LSm6, here from a fly, is a small Sm-like protein of the ring that associates with U6 snRNA. Its site combined an exposed strand edge with the neighbouring N-terminal helix and a loop. All structures and binding effects described here were computed, not measured.

Target sequence: MSRKEALSQFINQIHGRPVVVKLNSGVDYRGVLACLDGYMNIALDQTEEYVNGQLKNKYGDAFIRGNNVLYISTQKRRV

Starting minibinder, 72 residues: MRTIYVEVEGERIPILAFVDNGILLFFVRDGKLGFLVSFPLEGPEPSEAEFERHAAEARRHAARLIAEARRR

The predicted pose of the binder on its target:
Amino acid sequence: MSRKEALSQFINQIHGRPVVVKLNSGVDYRGVLACLDGYMNIALDQTEEYVNGQLKNKYGDAFIRGNNVLYISTQKRRV
Amino acid sequence: MRTIYVEVEGERIPILAFVDNGILLFFVRDGKLGFLVSFPLEGPEPSEAEFERHAAEARRHAARLIAEARRR
């Protein structure tokens, strides 16, 4: 299996699902993935911003520039 | 494309490392957990030092996230 096939499967699998996006700054964004492109630009729905583990803001739609993204994960949310 | 490993709870877990669009990417799957770490590169390919620095960071994040996902 090529690396592009594995990545494409992952990306297709997570569209429309809850994700966590951690920025290089250390800020976490949690939301439903609406778009992820080849430069790691990310659009989220129902977005919550966490700083130091503390909820700071809730947004509707959010756009995150790829150069700020450290990682994206499908880690399960805790209630 | 390279495979590196992270050890979590005594298990070696493969991390797929590759470059796409000037970005060094580390991808891991562990059960339902999917995790993609990105590092913009200075050139078209990473130097060995640049790769090892980013790989160490990716391993730390992967280890934490995998351990957290498995506890739940």

The binder's fourth strand paired with the target's edge, G34, L36 and S38 making backbone hydrogen bonds to target T74, I72 and L70. Binder F18 and F27 leaned on the target's helix, while the binder's own helix covered target Y71. Each mutant was built on the current lead and compared with it, beginning with this design.

The first mutant combined N to R at position 21 with G to H at position 34. Put simply, it was predicted to stick far less tightly. Loop residue N21 had hydrogen-bonded to the backbone of target G38 and rested against Y39, while G34 paired with target T74. The mutant could not be placed reliably, so neither mutation could be singled out.

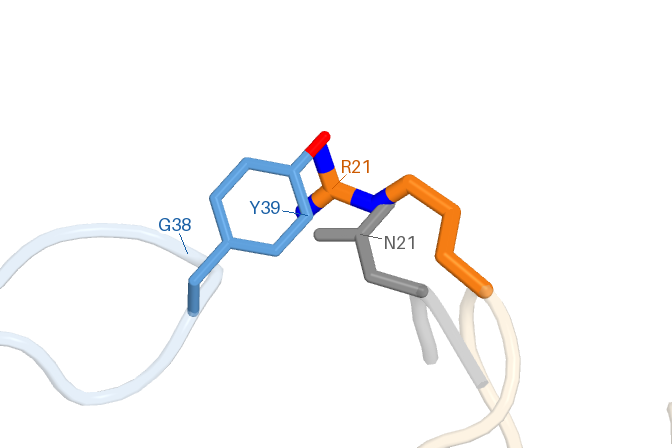
N to R at position 21, overlaid on the earlier pose, with the old side chain gray, the new one orange, and target G38 and Y39 blue. Only one of the repeated predictions is pictured each time, with dashes for its possible hydrogen bonds; a bond that most other predictions lack is treated as absent in the text.

Per the model, R to P at position 64 probably impaired recognition. This helix position lost its hydrogen bond to target Y71, and binder N21 and S38 lost theirs to target G38 and V69, despite some gains elsewhere. Proline lacks the amide hydrogen a helix uses, so distortion may have spread through the interface.

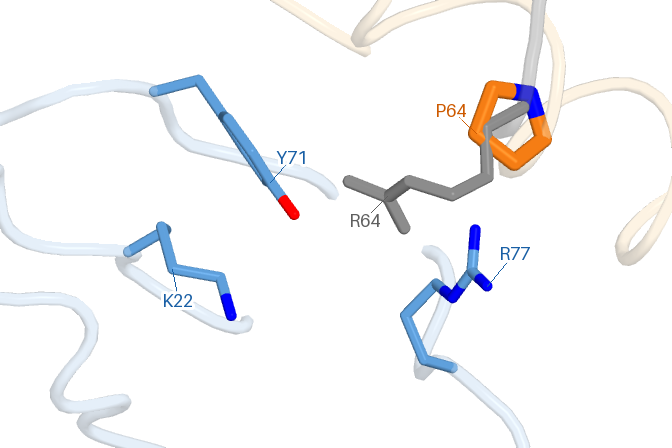
R to P at position 64, near target K22, Y71 and R77.

What E to I at position 57 did to predicted binding was weaken it greatly. The glutamate, in the binder's helix, had only grazed target L70, and the mutant found no convincing placement. So slight a contact did not explain the loss.

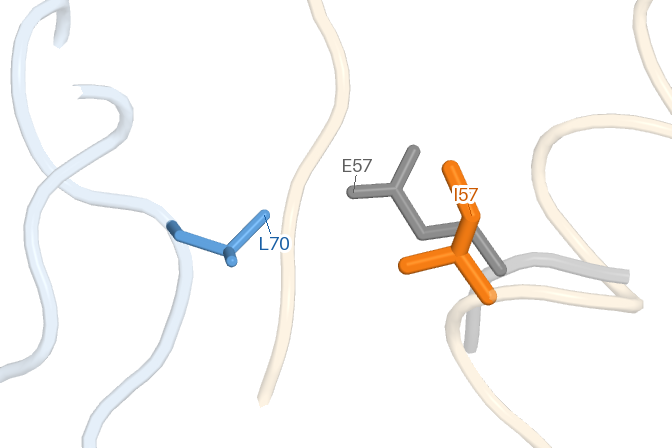
E to I at position 57, beside target L70.

With F to H at position 27, the binder was expected to hold on far less tightly. The phenylalanine had reached from the third strand to target F10, whereas histidine gave no dependable complex to inspect. Keeping an aromatic ring was apparently not enough.

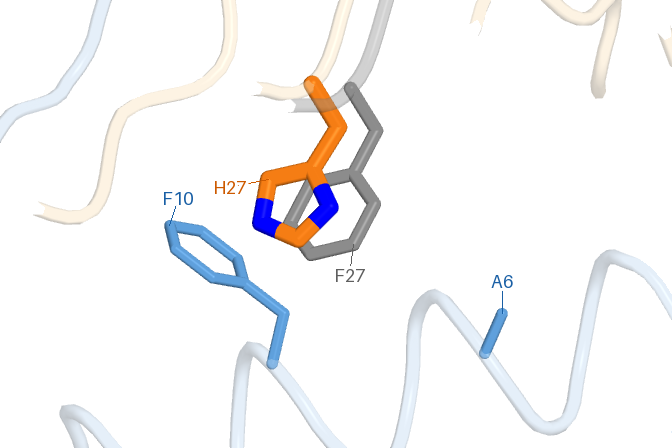
F to H at position 27, near target A6 and F10.

By the model's account, F to E at position 27 probably enhanced recognition, and this mutant became the current lead. Glutamate still lay against target F10. Binder L25 now met target M40 and binder R29 settled against target F10 and Q13, although binder L36 left target L7. Perhaps glutamate's methylenes preserved the contact while its flexibility let the neighbours adjust.

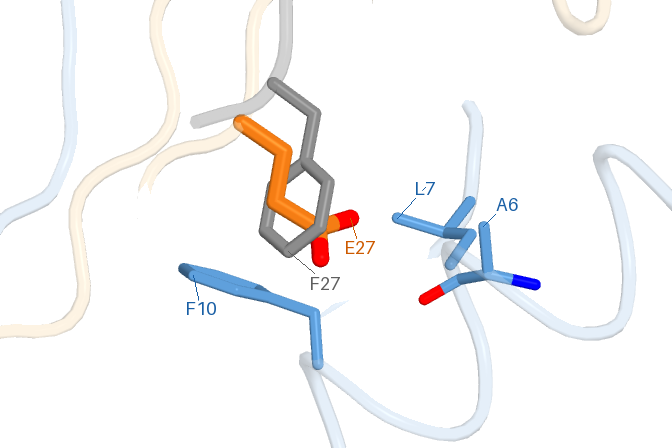
F to E at position 27, with target A6, L7 and F10.

The computed effect of V to Q at position 19 was to weaken binding sharply. Both residues made the same backbone hydrogen bond to target R3, so the contacts offered no explanation. Valine suits a sheet and may have been supporting the binder's second strand.

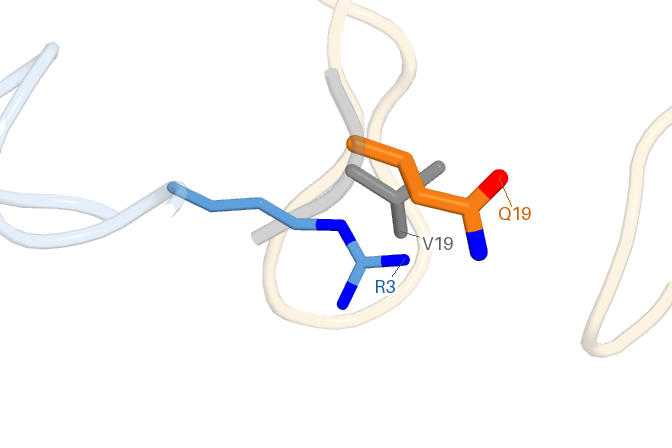
V to Q at position 19, beside target R3.

Together, L to F at position 33 and L to F at position 65 made the modelled grip much looser. On the fourth strand, position 33 traded glancing contacts with target S73 and T74 for a backbone hydrogen bond to Q13. In the helix, position 65 moved from target Y71 to S73. Binder R29, K32 and R64 lost hydrogen bonds to target Q13, T74 and Y71, suggesting that one or both rings had shifted the fit.

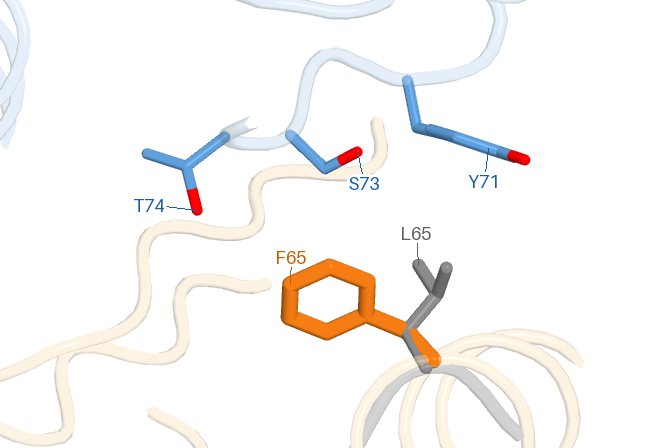
L to F at position 65, with target Y71, S73 and T74.

Per the model, E to D at position 57 probably left recognition intact. The shorter acid gave up the faint touch on target L70. Set beside the isoleucine result, this suggested that acidic or polar character mattered more here than reaching the target.

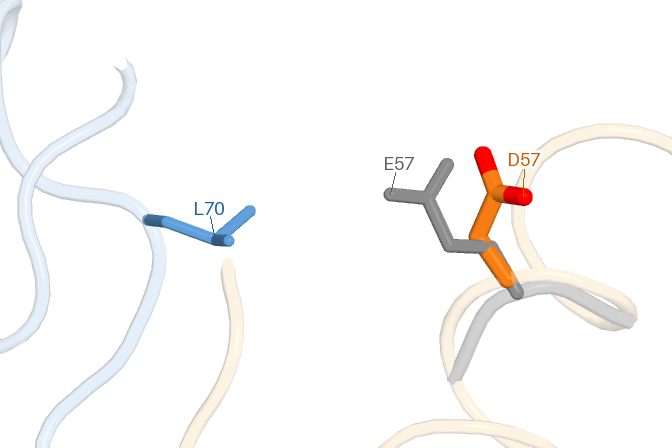
E to D at position 57, near target L70.

What N to D at position 21 and E to N at position 45 jointly did was weaken predicted binding. Binder D21 stayed against target Y39 and added a hydrogen bond to it, but loop position 45 lost its salt bridge to target R3. Either change in charge could have been responsible.

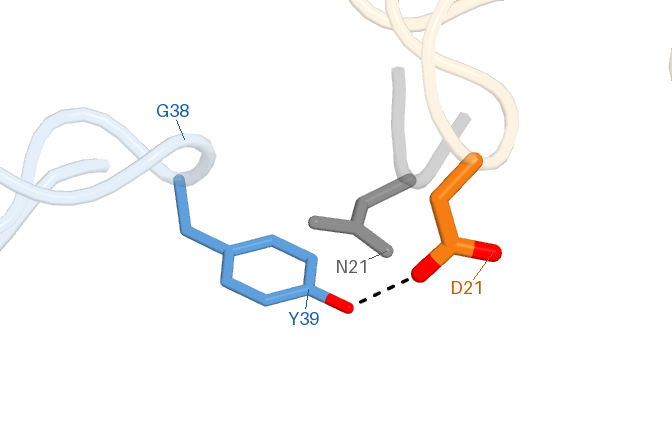
N to D at position 21, with target G38 and Y39.

Pairing F to D at position 18 with R to L at position 64 was predicted to make the binder stick far less tightly. From the second strand, F18 had covered target R3, A6 and L7, while binder R64 hydrogen-bonded to target Y71. No trustworthy arrangement emerged for the mutant. A carboxylate would be a poor partner for alanine and leucine, though the pair left the blame unassigned.

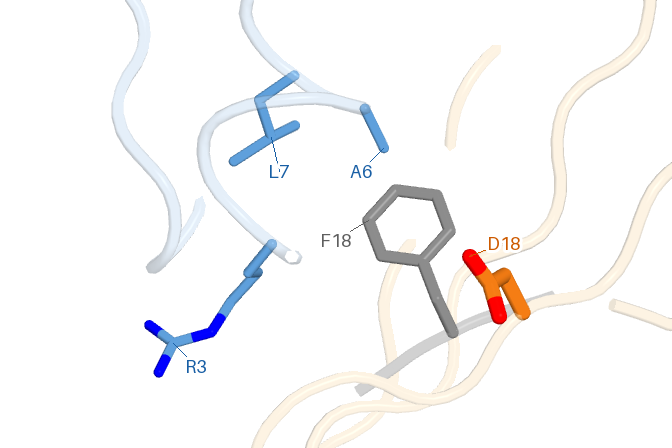
F to D at position 18, with target R3, A6 and L7.

In the model, R to Q at position 64 probably preserved recognition. Glutamine made no lasting target contact, so the hydrogen bond to target Y71 looked dispensable. That supported reading the earlier proline penalty as a backbone effect.

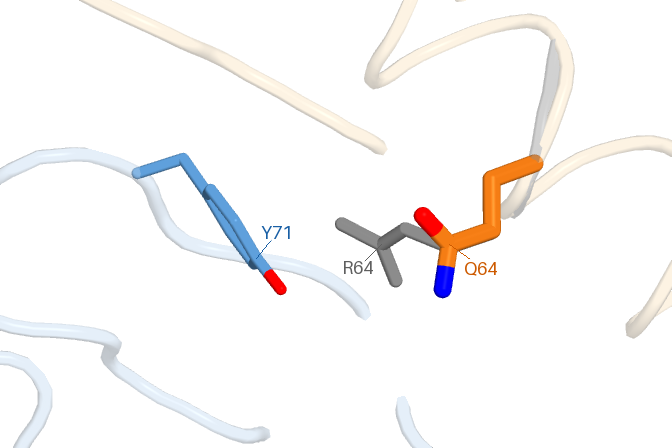
R to Q at position 64, beside target Y71.

The effect of E to A at position 27 was to weaken computed binding severely. Alanine scarcely reached target F10, against which glutamate had rested. Length seemed necessary here, although histidine had shown that size alone was insufficient.

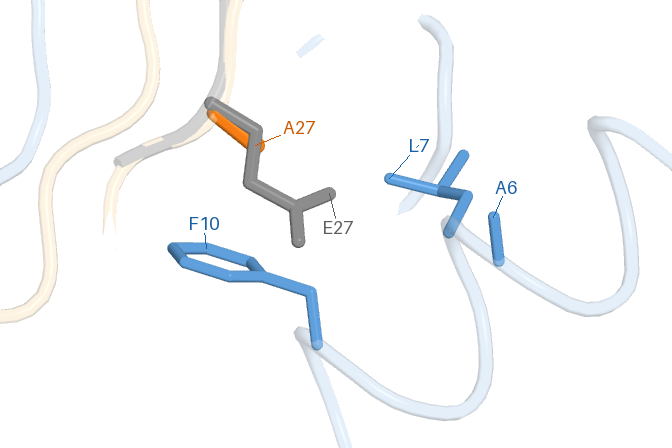
E to A at position 27, near target A6, L7 and F10.

Put simply, L to A at position 36 made the predicted hold much weaker. The leucine had sat among target F10, M40 and I72. Alanine kept the backbone pairing with target I72 but retained only the F10 packing. Strand pairing apparently needed a hydrophobic side chain to fill the space beside it.

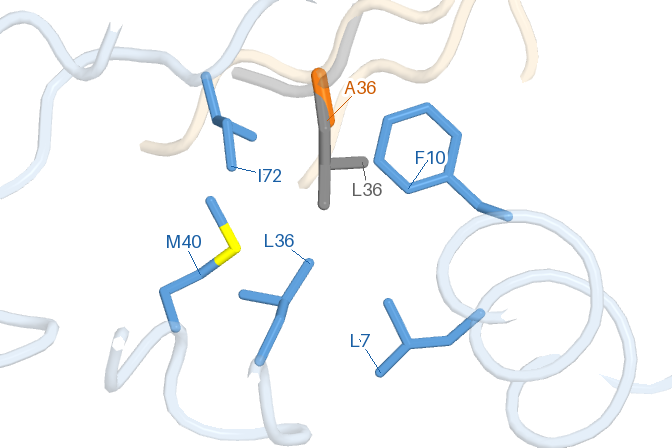
L to A at binder position 36, among target L7, F10, M40 and I72.

Per the model, F to V at position 35 probably enhanced recognition greatly, and this mutant became the current lead, with E27 retained. The phenylalanine had pressed against target Y71 and S73, whereas valine merely brushed F10, I72 and S73. Added contact therefore could not explain the gain. A smaller side chain may have let the paired strands sit together more comfortably.

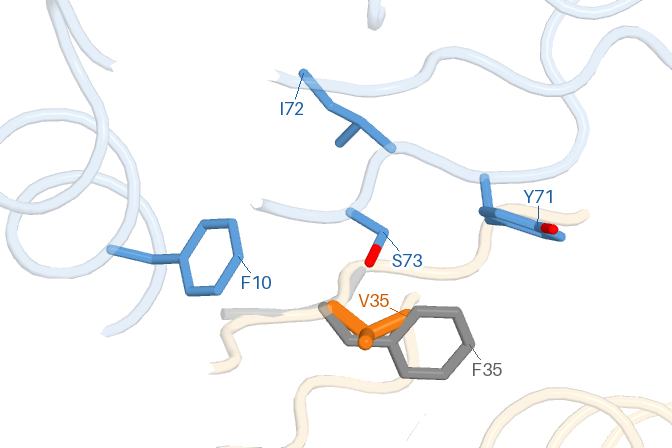
F to V at position 35, with target F10, Y71, I72 and S73.

What E to N at position 45 did alone was leave predicted binding about as it was. A marginal contact with target R3 disappeared, and binder A69 gained a backbone hydrogen bond to target K76. This cast suspicion on D21 in the earlier pair, but only tentatively, since E45 had formed a full salt bridge in that background.

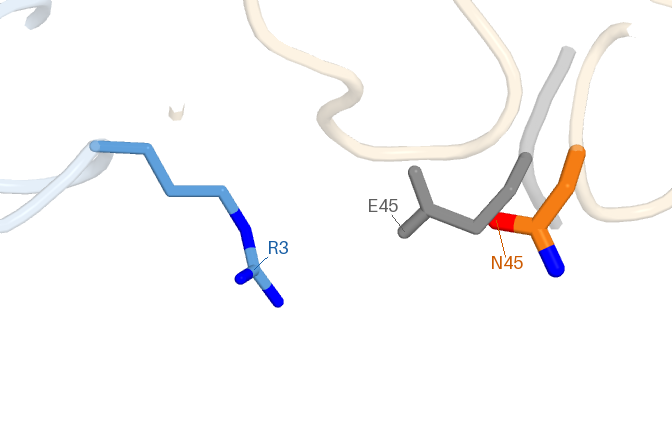
E to N at position 45, near target R3.

With K to D at position 32 and V to L at position 35, the binder was expected to stick much as before. Loop residue D32 kept the backbone hydrogen bonds to target R17 and T74 and added a salt bridge to R17. Binder L35 reached target Y71 and S73, and binder D20 paired with target R3. Exposed salt bridges often barely repay the cost of shedding water, which might explain the lack of gain. Neither mutation was kept.

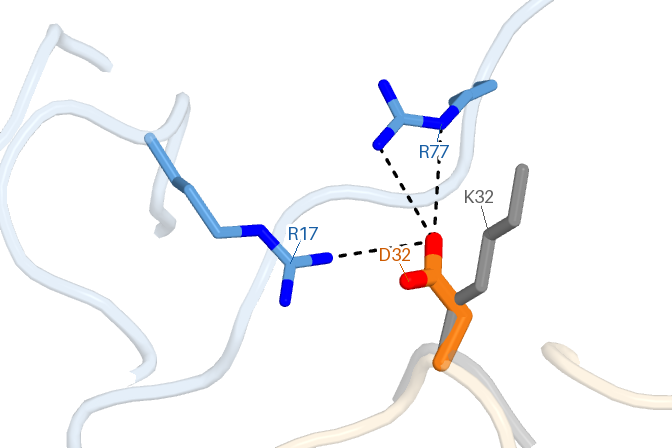
K to D at position 32, with target R17 and R77.

According to the model, D to L at position 20 with G to Y at position 34 probably enhanced recognition, and both were carried into the current lead. On the second strand, leucine exchanged a salt bridge to target K4 for packing against K4 and L7. Tyrosine kept glycine's hydrogen bonds to target T74, nestled among F10, Q13, I14 and T74, and hydrogen-bonded to Q13. Binder R29 gave up its contact with target F10 and its bond to Q13, while binder L36 gained packing against target I72. Burying more nonpolar surface plausibly helped, though the credit could not be divided.

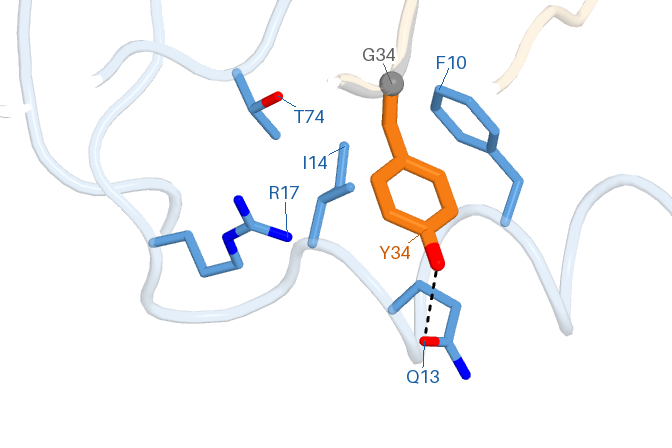
G to Y at position 34, among target F10, Q13, I14, R17 and T74.

The combined effect of L to F at position 20 and L to N at position 65 was to leave computed binding essentially unchanged. Binder F20 extended its reach from target K4 and L7 to include R3 and G38. Binder N65 stayed on target Y71 and hydrogen-bonded to S73. Losses may have offset the gains, as binder Y34 no longer lay against target T74 and binder R64 released target Y71. The pair was not retained.

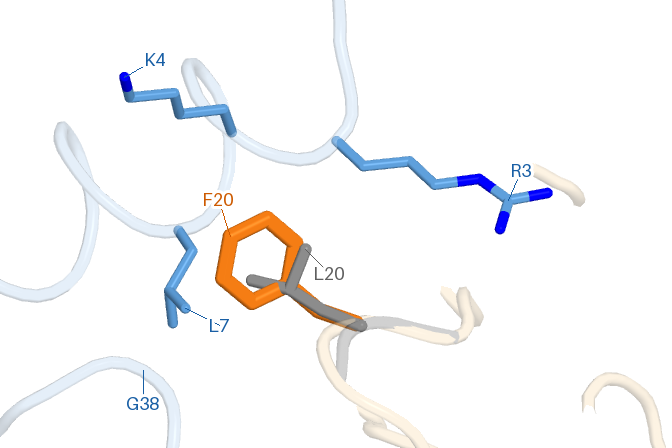
L to F at position 20, with target R3, K4, L7 and G38.

The best design overall carried L20, E27, Y34 and V35. It had a confidently modelled interface and was predicted to bind far better than the start.

Final sequence: MRTIYVEVEGERIPILAFVLNGILLFEVRDGKLYVLVSFPLEGPEPSEAEFERHAAEARRHAARLIAEARRR

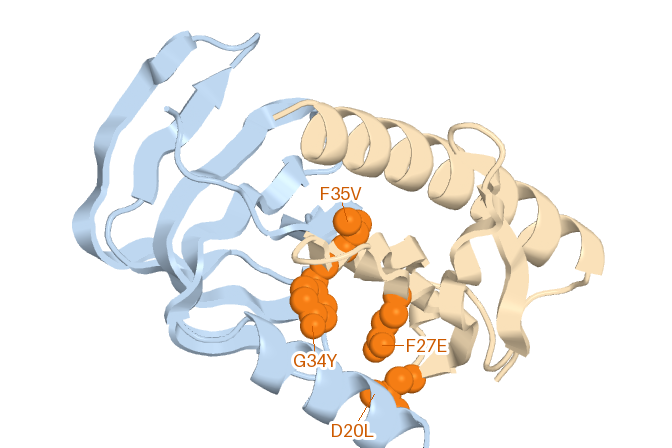
The final complex, with the target pale blue, the binder pale orange and side chains that differ from the start as orange spheres.

The predictions favoured a binder strand paired with target L70, I72 and T74 through positions 38, 36 and 34, with a substantial hydrophobic residue such as leucine at 36 and an aliphatic one, rather than phenylalanine, at 35. Against the target's helix, they preferred glutamate at binder position 27 and the combination of L20 and Y34, with F18 retained. Binder N21 and I23 covered target Y39, while binder H61 and L65 covered target Y71. Extra polar contacts brought no dependable reward. The substitutions to avoid were alanine at 36, alanine or histidine at 27, and proline at 64, along with glutamine at 19 and isoleucine at 57, where valine and an acid, respectively, were favoured despite little side-chain contact with the target.